Mutating an antibody against Gp47

Our target was the protein Gp47, or possibly one domain of it. The site spanned strands near both ends of its sequence, their adjoining loops and the face of a helix.

Here is the target: MKLTFDIEPVAQGRPRFSSFGKHTRAYDPPPSAMFKGQLKHMVMPMLPTDFVPYDTAIKVDIAFYRQDKKRLSKSEKELKEKGKYRPVTRPDVDNYAKGVLDALSGIVYTDDNIIVDLHVSKHYSDEPRIEFEIEVI

We began with this antibody Fv: VH: QITLKESGPTLVKPTQTLTLTCTVSGFPLTYLHVNWIRQPPGKALEWLGVIFSNGRTRYNAAFMSRLTITKDNSKNQVVLTMNNMDPVDTATYYCARRDYRYASLSFAYWGQGTLVTVSS VL: DIQMTQSPSSLSASVGDRVTITCKASQDISYRLAWYQQKPGKAPKLLIYDATNRATGVPDRFSGSGYGTDFTFTISSLQPEDIATYFCQQNYHGSRTFGQGTKLEIK

Predicted starting complex, target first:
């Protein structure tokens, strides 16, 4: 199964904590919570009406396409000409992955613990997006 | 089903401003990149620009001095505004988007198009 | 901008013929090329994406090949309903640009 989300990638932010009386709870910061909610709303109409979440071992590939920089240094322009211009600044690729995997858990697959192979990449593009692919092993 | 439909005037006088609306149905506009493309009669398609899901825009440099693309997410509408229209701007105007099921930037879904004639 | 040059500009062939249309990019666009069919008064219909992949519901007689700058679109056995104009389009970088089109007619 292959899906593309027309959305600017947002990395998983650090958990926040709230204390009400004697309870402490971890929760997502607003940008992460909004992004996960957006992905959930996007993916639901993309799935077949009779879709059953994957529940056996799966392989997942996620490619993150971040908006191109408007200005490039000489060294960055050389890398782009060679097809090697990639994001080397925050957010980190593992934080990008965590946000997507959490959002799709319980919808596309039963739990992210069944993911046995994970490949994640980050890129620049003039078309910001997330490409998601899933395969049964 | 996600659909796109262009609406607006079919006749515009030279120097006037064109305003076209693309109405999106079946999916929230907040999650779509929407493109505008035009086709002059008997000529090649010309990409005008895109409004991204986050509201940022990118325009074809040939048009950017007189082109604005905006959207209203609550109405699921994308609006094309083009100033200082000229008879050479006579074309069929389309809004289009890619298919989320492909890892492709190709335009899989198009509105029916609207012909805009620019004449005195 | 990346220029897309299409050949031929028009073509006439018989039902059952193999039809070939070429598209050249002014720079390397990798596999980021699409082919569209457009019938009079209609919006373009996506046939081929990423140079070689058929869009959903597109018959097997339509195929694409190429990488880099030189691309080919083929109809293996021309059918009467294939009368249309065919366009290539790059989506590799910058403004999305289209070929000038090939008008296909049946003899």
């Amino acid at each position: 199964m292959k899906l593309t989300f027309d959305i600017e990638p947002v990395a998983q932010g650090r958990p926040r904590f709230s204390s009400f009386g004697k309870h402490t709870r971890a929760y997502d910061p607003p940008p992460s919570a909004m992004f996960k909610g957006q992905l959930k709303h996007m993916v639901m109409p993309m799935l077949p009406t009779d879709f059953v979440p994957y529940d056996t071992a799966i392989k997942v590939d996620i490619a993150f396409y971040r908006q191109d920089k408007k200005r490039l240094s000489k060294s960055e322009k050389e890398l782009k000409e060679k097809g090697k211009y990639r994001p080397v600044t925050r957010p980190d690729v593992d934080n990008y992955a965590k946000g997507v995997l959490d959002a799709l858990s319980g919808i596309v697959y039963t739990d992210d613990n069944i993911i046995v192979d994970l490949h994640v990449s980050k890129h620049y593009s003039d078309e910001p997006r997330i490409e998601f692919e899933i395969e049964v092993i | 089903q996600i659909t796109l439909k262009e609406s607006g005037p079919t006749l515009v006088k030279p120097t006037q401003t064109l305003t076209l609306t693309c109405t999106v149905s079946g999916f929230p506009l907040t999650y779509l990149h929407v493109n505008w493309i035009r086709q002059p009669p008997g000529k090649a398609l010309e990409w005008l620009g895109v409004i991204f899901s986050n509201g940022r825009t990118r325009y074809n440099a040939a048009f950017m001095s007189r082109l604005t693309i905006t959207k209203d997410n609550s109405k699921n509408q994308v609006v094309l505004t083009m100033n200082n229209m000229d008879p050479v701007d006579t074309a069929t105007y389309y809004c289009a988007r890619r298919d989320y099921r492909y890892a492709s930037l190709s335009f899989a879904y198009w509105g029916q198009g609207t012909l805009v004639t620019v004449s005195s | 901008d990346i220029q897309m040059t299409q050949s031929p500009s028009s073509l006439s062939a018989s039902v059952g013929d193999r039809v070939t249309i070429t598209c050249k990019a002014s720079q390397d666009i990798s596999y980021r090329l699409a082919w569209y069919q457009q019938k009079p008064g209609k919006a373009p219909k996506l046939l081929i994406y990423d140079a070689t992949n058929r869009a959903t519901g597109v018959p097997d007689r339509f195929s694409g090949s190429g990488y880099g700058t030189d691309f080919t679109f083929t109809i293996s056995s021309l059918q009467p309903e294939d009368i249309a104009t065919y366009f290539c389009q790059q989506n590799y970088h910058g403004s999305r640009t289209f070929g000038q089109g090939t008008k296909l007619e049946i003899k």

All the structures and effects that follow were a structural model's predictions, plausible but untested. Antibody residues carry HC for heavy chain or LC for light chain, unprefixed residues are the target's, and numbering is sequential along each chain.

At the start, HC Phe27 and HC Tyr31 lay against the helix, while the third heavy-chain loop, CDR-H3, paired its backbone with the strand at Thr4. HC His33, HC Ser53 and HC Arg98 gathered around Asp6, and HC Arg58 and LC Arg96 faced the acidic loop bearing Asp126 and Glu127. This design was our first running best.

1. When HC S53F + HC Y100Q was introduced, predicted binding declined sharply. HC Ser53 had hydrogen-bonded to the backbone of Asp6, while HC Tyr100 had bonded to that of Pro45 and rested on Met46. Phenylalanine has no hydroxyl and glutamine no ring, so either change might have hurt, but the mutant could not be placed reliably. We kept the starting design.

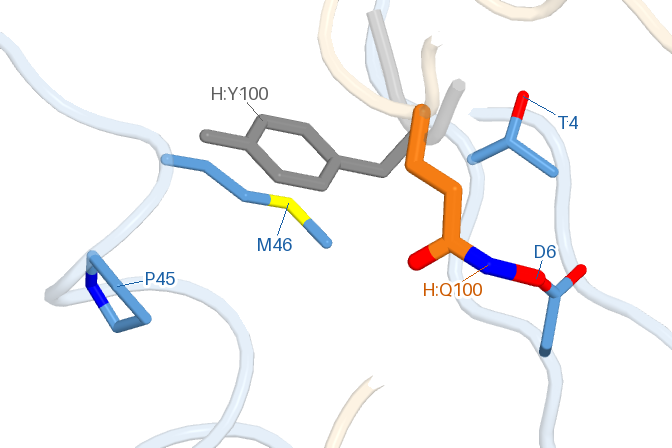
HC Y100Q is shown with the old side chain gray, the new one orange, and target residues Thr4, Asp6, Pro45 and Met46 blue. In every panel, a dashed line is a polar contact in that particular model; the description keeps to bonds found in a majority of the models.

2. Once HC R101L + HC A103H was made, the antibody was predicted to grip more tightly. HC His103 kept alanine's packing against Lys2 and Glu131 and added hydrogen bonds to the backbones of Leu3 and Phe132, which a methyl group cannot make. Elsewhere, HC Arg56 gained a salt bridge to Glu8. HC 101 only grazed the target either way, so histidine seemed the likelier contributor, though it was not tested alone. This mutant became the running best.

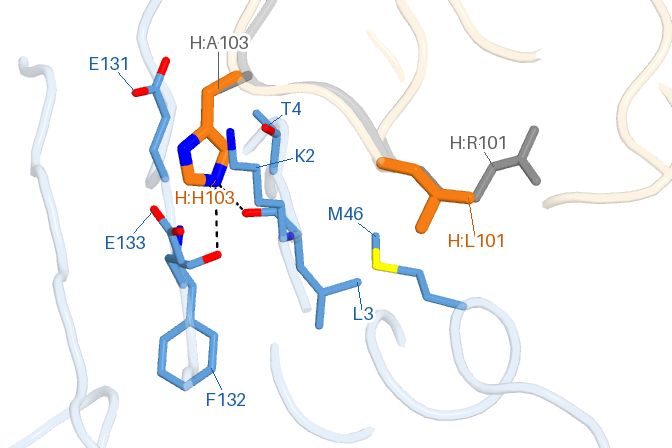
HC R101L + HC A103H is shown with target residues Lys2, Leu3, Met46, Glu131 and Phe132.

3. Adding HC Y102L + HC H103L was expected to make little difference to binding. HC 102 bonded to Thr4 through its backbone, whichever side chain it carried. HC Leu103 gave up histidine's hydrogen bonds but reached Glu133, and HC Arg98 settled against Thr4, perhaps in compensation. The running best stood.

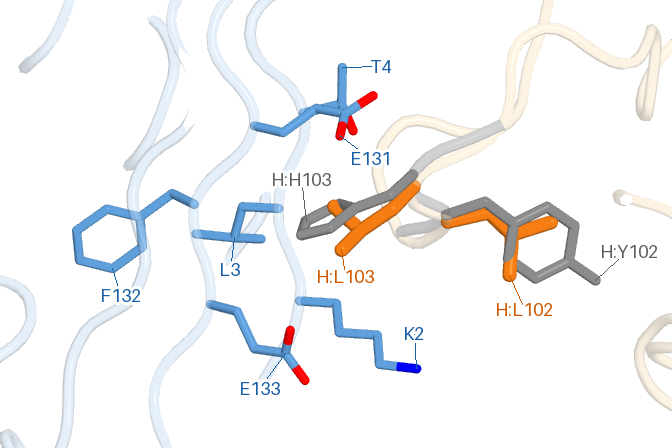
HC Y102L + HC H103L appears beside target residues Lys2 to Thr4 and Glu131 to Glu133.

4. When HC H33F + HC R58A went into the running best, modelled binding declined, and we kept neither. HC Phe33 still packed against Asp6, but its nonpolar ring could not supply histidine's hydrogen bond to the Pro128 backbone. HC Ala58 lost arginine's salt bridge and other contacts with Asp126, and the bridge from HC Arg56 to Glu8 also went. The cost probably lay among these polar losses.

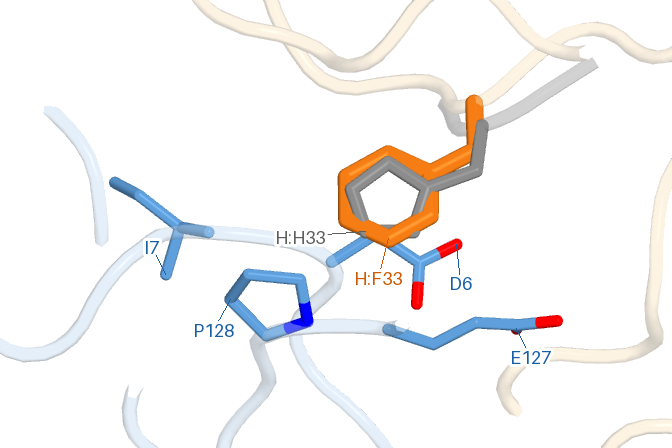
HC H33F is drawn with target residues Asp6, Ile7, Glu127 and Pro128.

5. With HC R58Y + HC Y102S made, the predicted grip was about as tight as before. HC Tyr58 made no lasting contact, while HC Ser102 preserved the backbone bond to Thr4. Apparently the hold of HC Arg58 on Asp126 was dispensable here, which cast suspicion on HC H33F in the previous mutant. The running best was unchanged.

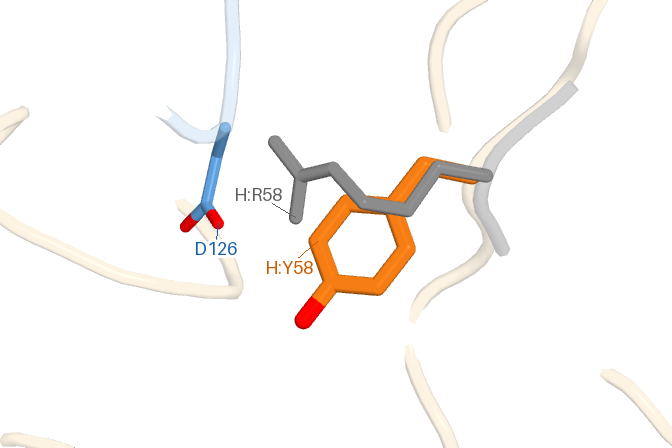
HC R58Y is shown with target residue Asp126.

6. Adding HC L32K + LC R96K was predicted to make binding far weaker. HC Leu32 had only brushed Asp6, whereas LC Arg96 had formed salt bridges with Asp126 and Glu127. Lysine kept the charge at LC 96 but introduced one at the formerly hydrophobic HC 32, possibly unsettling that loop. Without a trustworthy pose, the cause stayed open, and we dropped both.

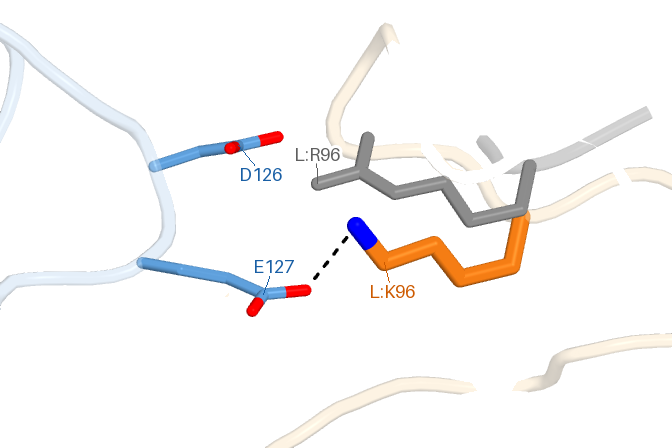
LC R96K appears with target residues Asp126 and Glu127.

7. When HC Y100T + HC L105R was introduced, computed binding declined. HC Thr100 retained tyrosine's contacts with Thr4 and Met46. HC Leu105 had packed against Glu127 and Arg129; the arginine formed salt bridges with Asp126 and Glu127 but brought its positive charge close to Arg129, and LC Arg96 lost its bridge to Asp126. Repulsion and competition may have outweighed the gains. Neither mutation was kept.

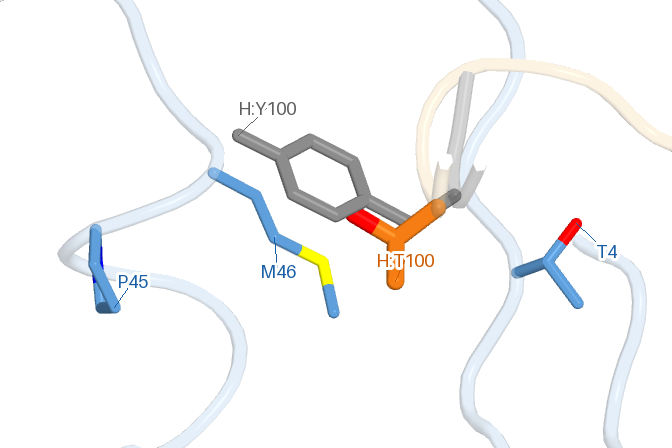
HC Y100T is drawn with target residues Thr4, Pro45 and Met46.

8. Once HC Y102F + HC H103W was made, the antibody was expected to grip more loosely, so the running best stayed. HC Phe102 kept the backbone bond to Thr4. HC Trp103 reproduced histidine's hydrogen bonds and spread its larger ring onto Phe132 and Glu133. The contacts did not explain this decline.

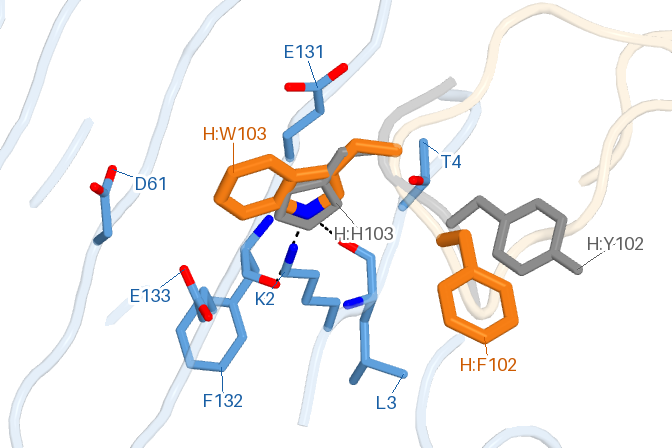
HC Y102F + HC H103W is shown with target residues Lys2 to Thr4 and Glu131 to Glu133.

9. Adding HC S53W + LC R32W made predicted binding much weaker, and both were discarded. Replacing LC Arg32 removed a positive charge near Arg129, which might have seemed helpful, but no dependable pose emerged. As in the first mutant, a bulky ring had replaced HC Ser53, suggesting, without proving, that there was little room beside the Asp6 backbone.

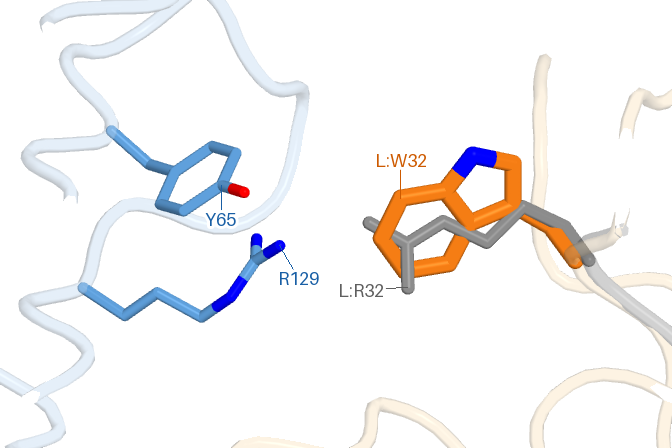
LC R32W is laid onto the earlier design's pose, with target residues Tyr65 and Arg129.

10. When HC R58N + HC H103A was introduced, modelled binding fell steeply. The mutations removed both the arginine that held Asp126 and the histidine that linked Leu3 and Phe132. Losing those attachments together may have been too much, although the mutant's position was too uncertain to tell. We retained the running best.

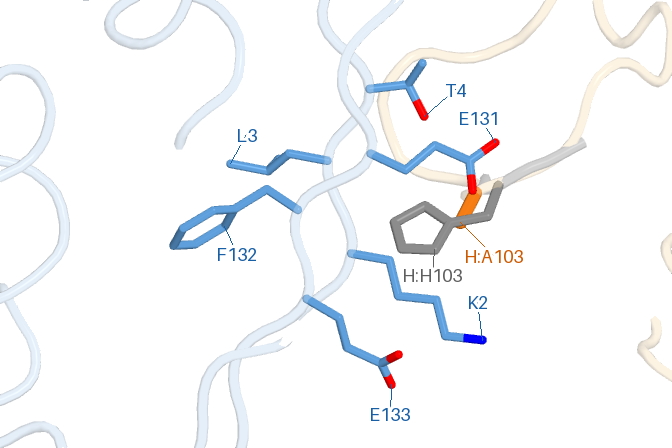
HC H103A appears with target residues Lys2, Leu3, Glu131 and Phe132.

11. With HC F27I + HC Y31I in place, the predicted grip loosened. HC Phe27 had lain against Pro45 and Met46, and its replacement found no stable contact. HC Tyr31 had covered Gln38, His41 and Met42 and hydrogen-bonded to His41, whereas isoleucine reached only Met42. The helix seemed to need the reach of an aromatic ring as well as hydrophobicity. We kept neither.

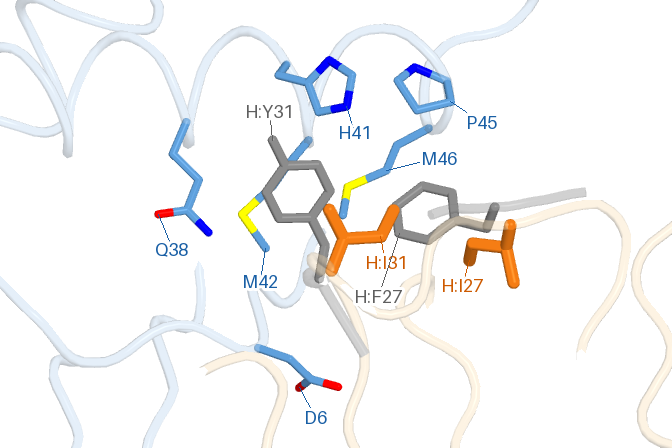
HC F27I + HC Y31I is drawn with target residues Gln38, His41, Met42, Pro45 and Met46.

12. Adding LC H93K + LC R96A was expected to leave binding about the same. LC Ala96 lost the salt bridges to Asp126 and Glu127, and the antibody adopted a different pose: LC His93 had skimmed Asp68, Lys80 and Asp126, but LC Lys93 skimmed Thr49 to Val52. The tie therefore did not show that LC Arg96 was dispensable in the original pose. The running best remained.

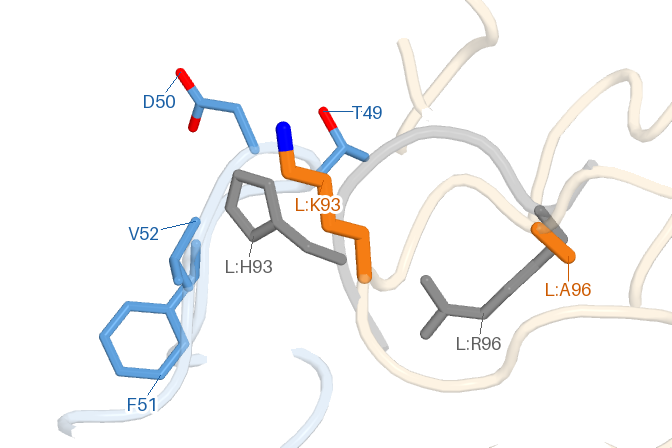
LC H93K + LC R96A is shown with target residues Thr49 to Val52, the old binder laid onto the new pose.

13. When HC Y31M + HC L105Y was introduced, predicted binding declined. HC Met31 preserved the helix packing but lost the hydrogen bond to His41, while HC Tyr105 kept leucine's packing and added a bond to Arg129. Among other shifts, HC His33 lost its backbone bond to Asp6 and HC Arg98 its packing against Arg129. The losses perhaps outweighed the gains, and neither mutation went forward.

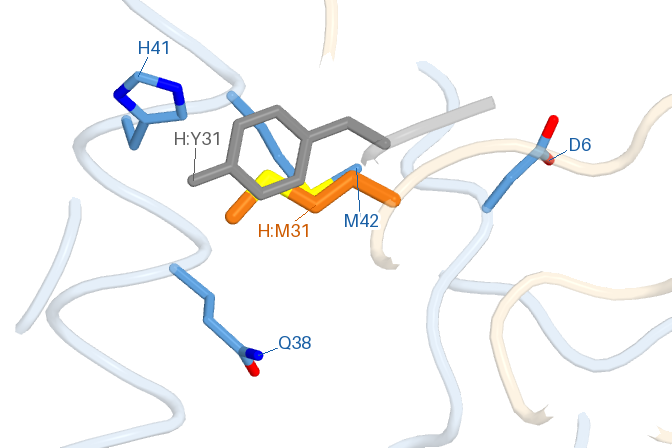
HC Y31M appears with target residues Gln38, His41 and Met42.

14. Once HC L32A + HC S53T was made, the modelled grip tightened, giving a new running best. HC Thr53 kept serine's hydrogen bond to the Asp6 backbone and, with its extra methyl group, also packed against that residue. HC 32 still scarcely met the target, while HC Arg98 gained packing and a hydrogen bond at Thr4. Threonine plausibly filled a small gap, though alanine may have helped the loops settle.

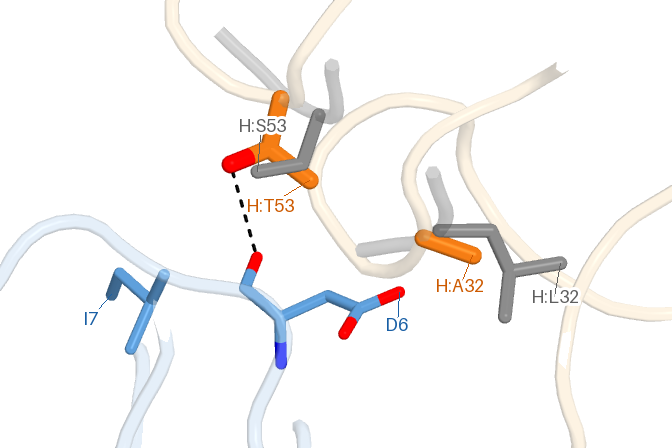
HC L32A + HC S53T is drawn with target residues Asp6 and Ile7.

15. Adding HC R58N + HC Y102T was predicted to make binding tighter, and both were carried forward. HC Arg58 had by now been holding Asp126 and forming a salt bridge with Glu127; asparagine merely grazed Asp126. HC Thr102 kept the backbone bond to Thr4 but lost one to Lys2. These contacts did not account for the gain. Still, HC R58N had also appeared in mutant 10, so that decline probably involved HC H103A or the different background.

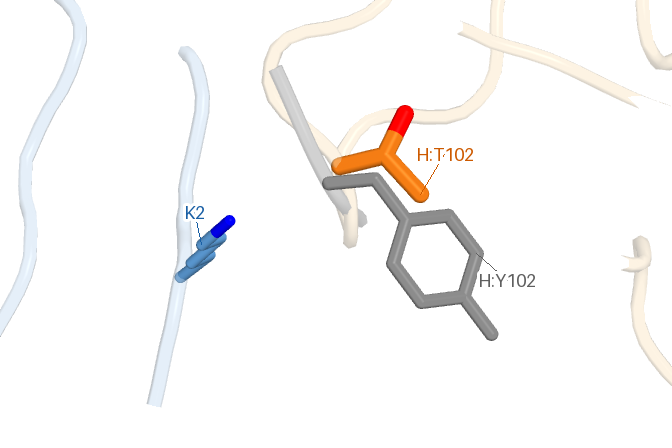
HC Y102T is shown with target residue Lys2.

That mutant was the best overall, predicted to bind far better than the start. It carried HC L32A + HC S53T + HC R58N + HC R101L + HC Y102T + HC A103H, with the light chain unchanged.

Here is its sequence: VH: QITLKESGPTLVKPTQTLTLTCTVSGFPLTYAHVNWIRQPPGKALEWLGVIFTNGRTNYNAAFMSRLTITKDNSKNQVVLTMNNMDPVDTATYYCARRDYLTHSLSFAYWGQGTLVTVSS VL: DIQMTQSPSSLSASVGDRVTITCKASQDISYRLAWYQQKPGKAPKLLIYDATNRATGVPDRFSGSGYGTDFTFTISSLQPEDIATYFCQQNYHGSRTFGQGTKLEIK

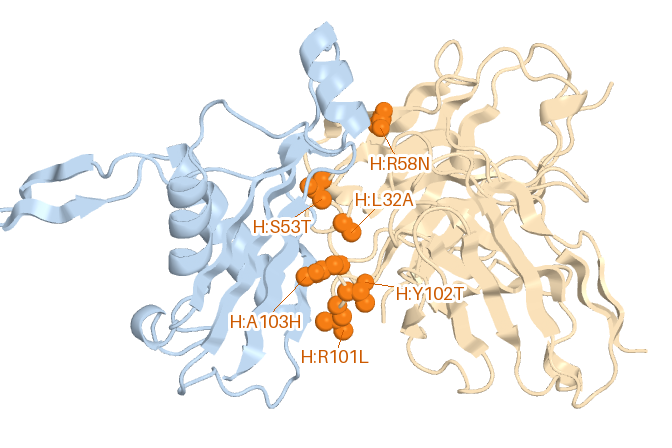
The whole final complex is shown with the target pale blue, the binder pale orange and side chains that differ from the start as orange spheres.

So what did this target want? Along the strands, the predictions favored backbone bonds to Thr4 from HC 100 and HC 102, the latter accepting varied side chains. They favored histidine at HC 103, linking Leu3 and Phe132, though a mutant with leucine did about as well. The helix appeared to suit aromatics, with HC Tyr31 on His41 and Met42 and HC Tyr100 on Met46. Around Asp6, the preferred set was HC His33, positively charged HC Arg98 and a small hydroxyl-bearing residue at HC 53. At Glu127, it was LC Arg96 for charge and HC Leu105 for packing, while HC 58 needed no salt bridge.

Because mutations came in pairs, the warnings were tentative, but the predictions favored avoiding bulky rings at HC 53, lysine at HC 32, phenylalanine at HC 33, tryptophan or alanine at HC 103, arginine or tyrosine at HC 105, and the loss of the aromatics facing the helix.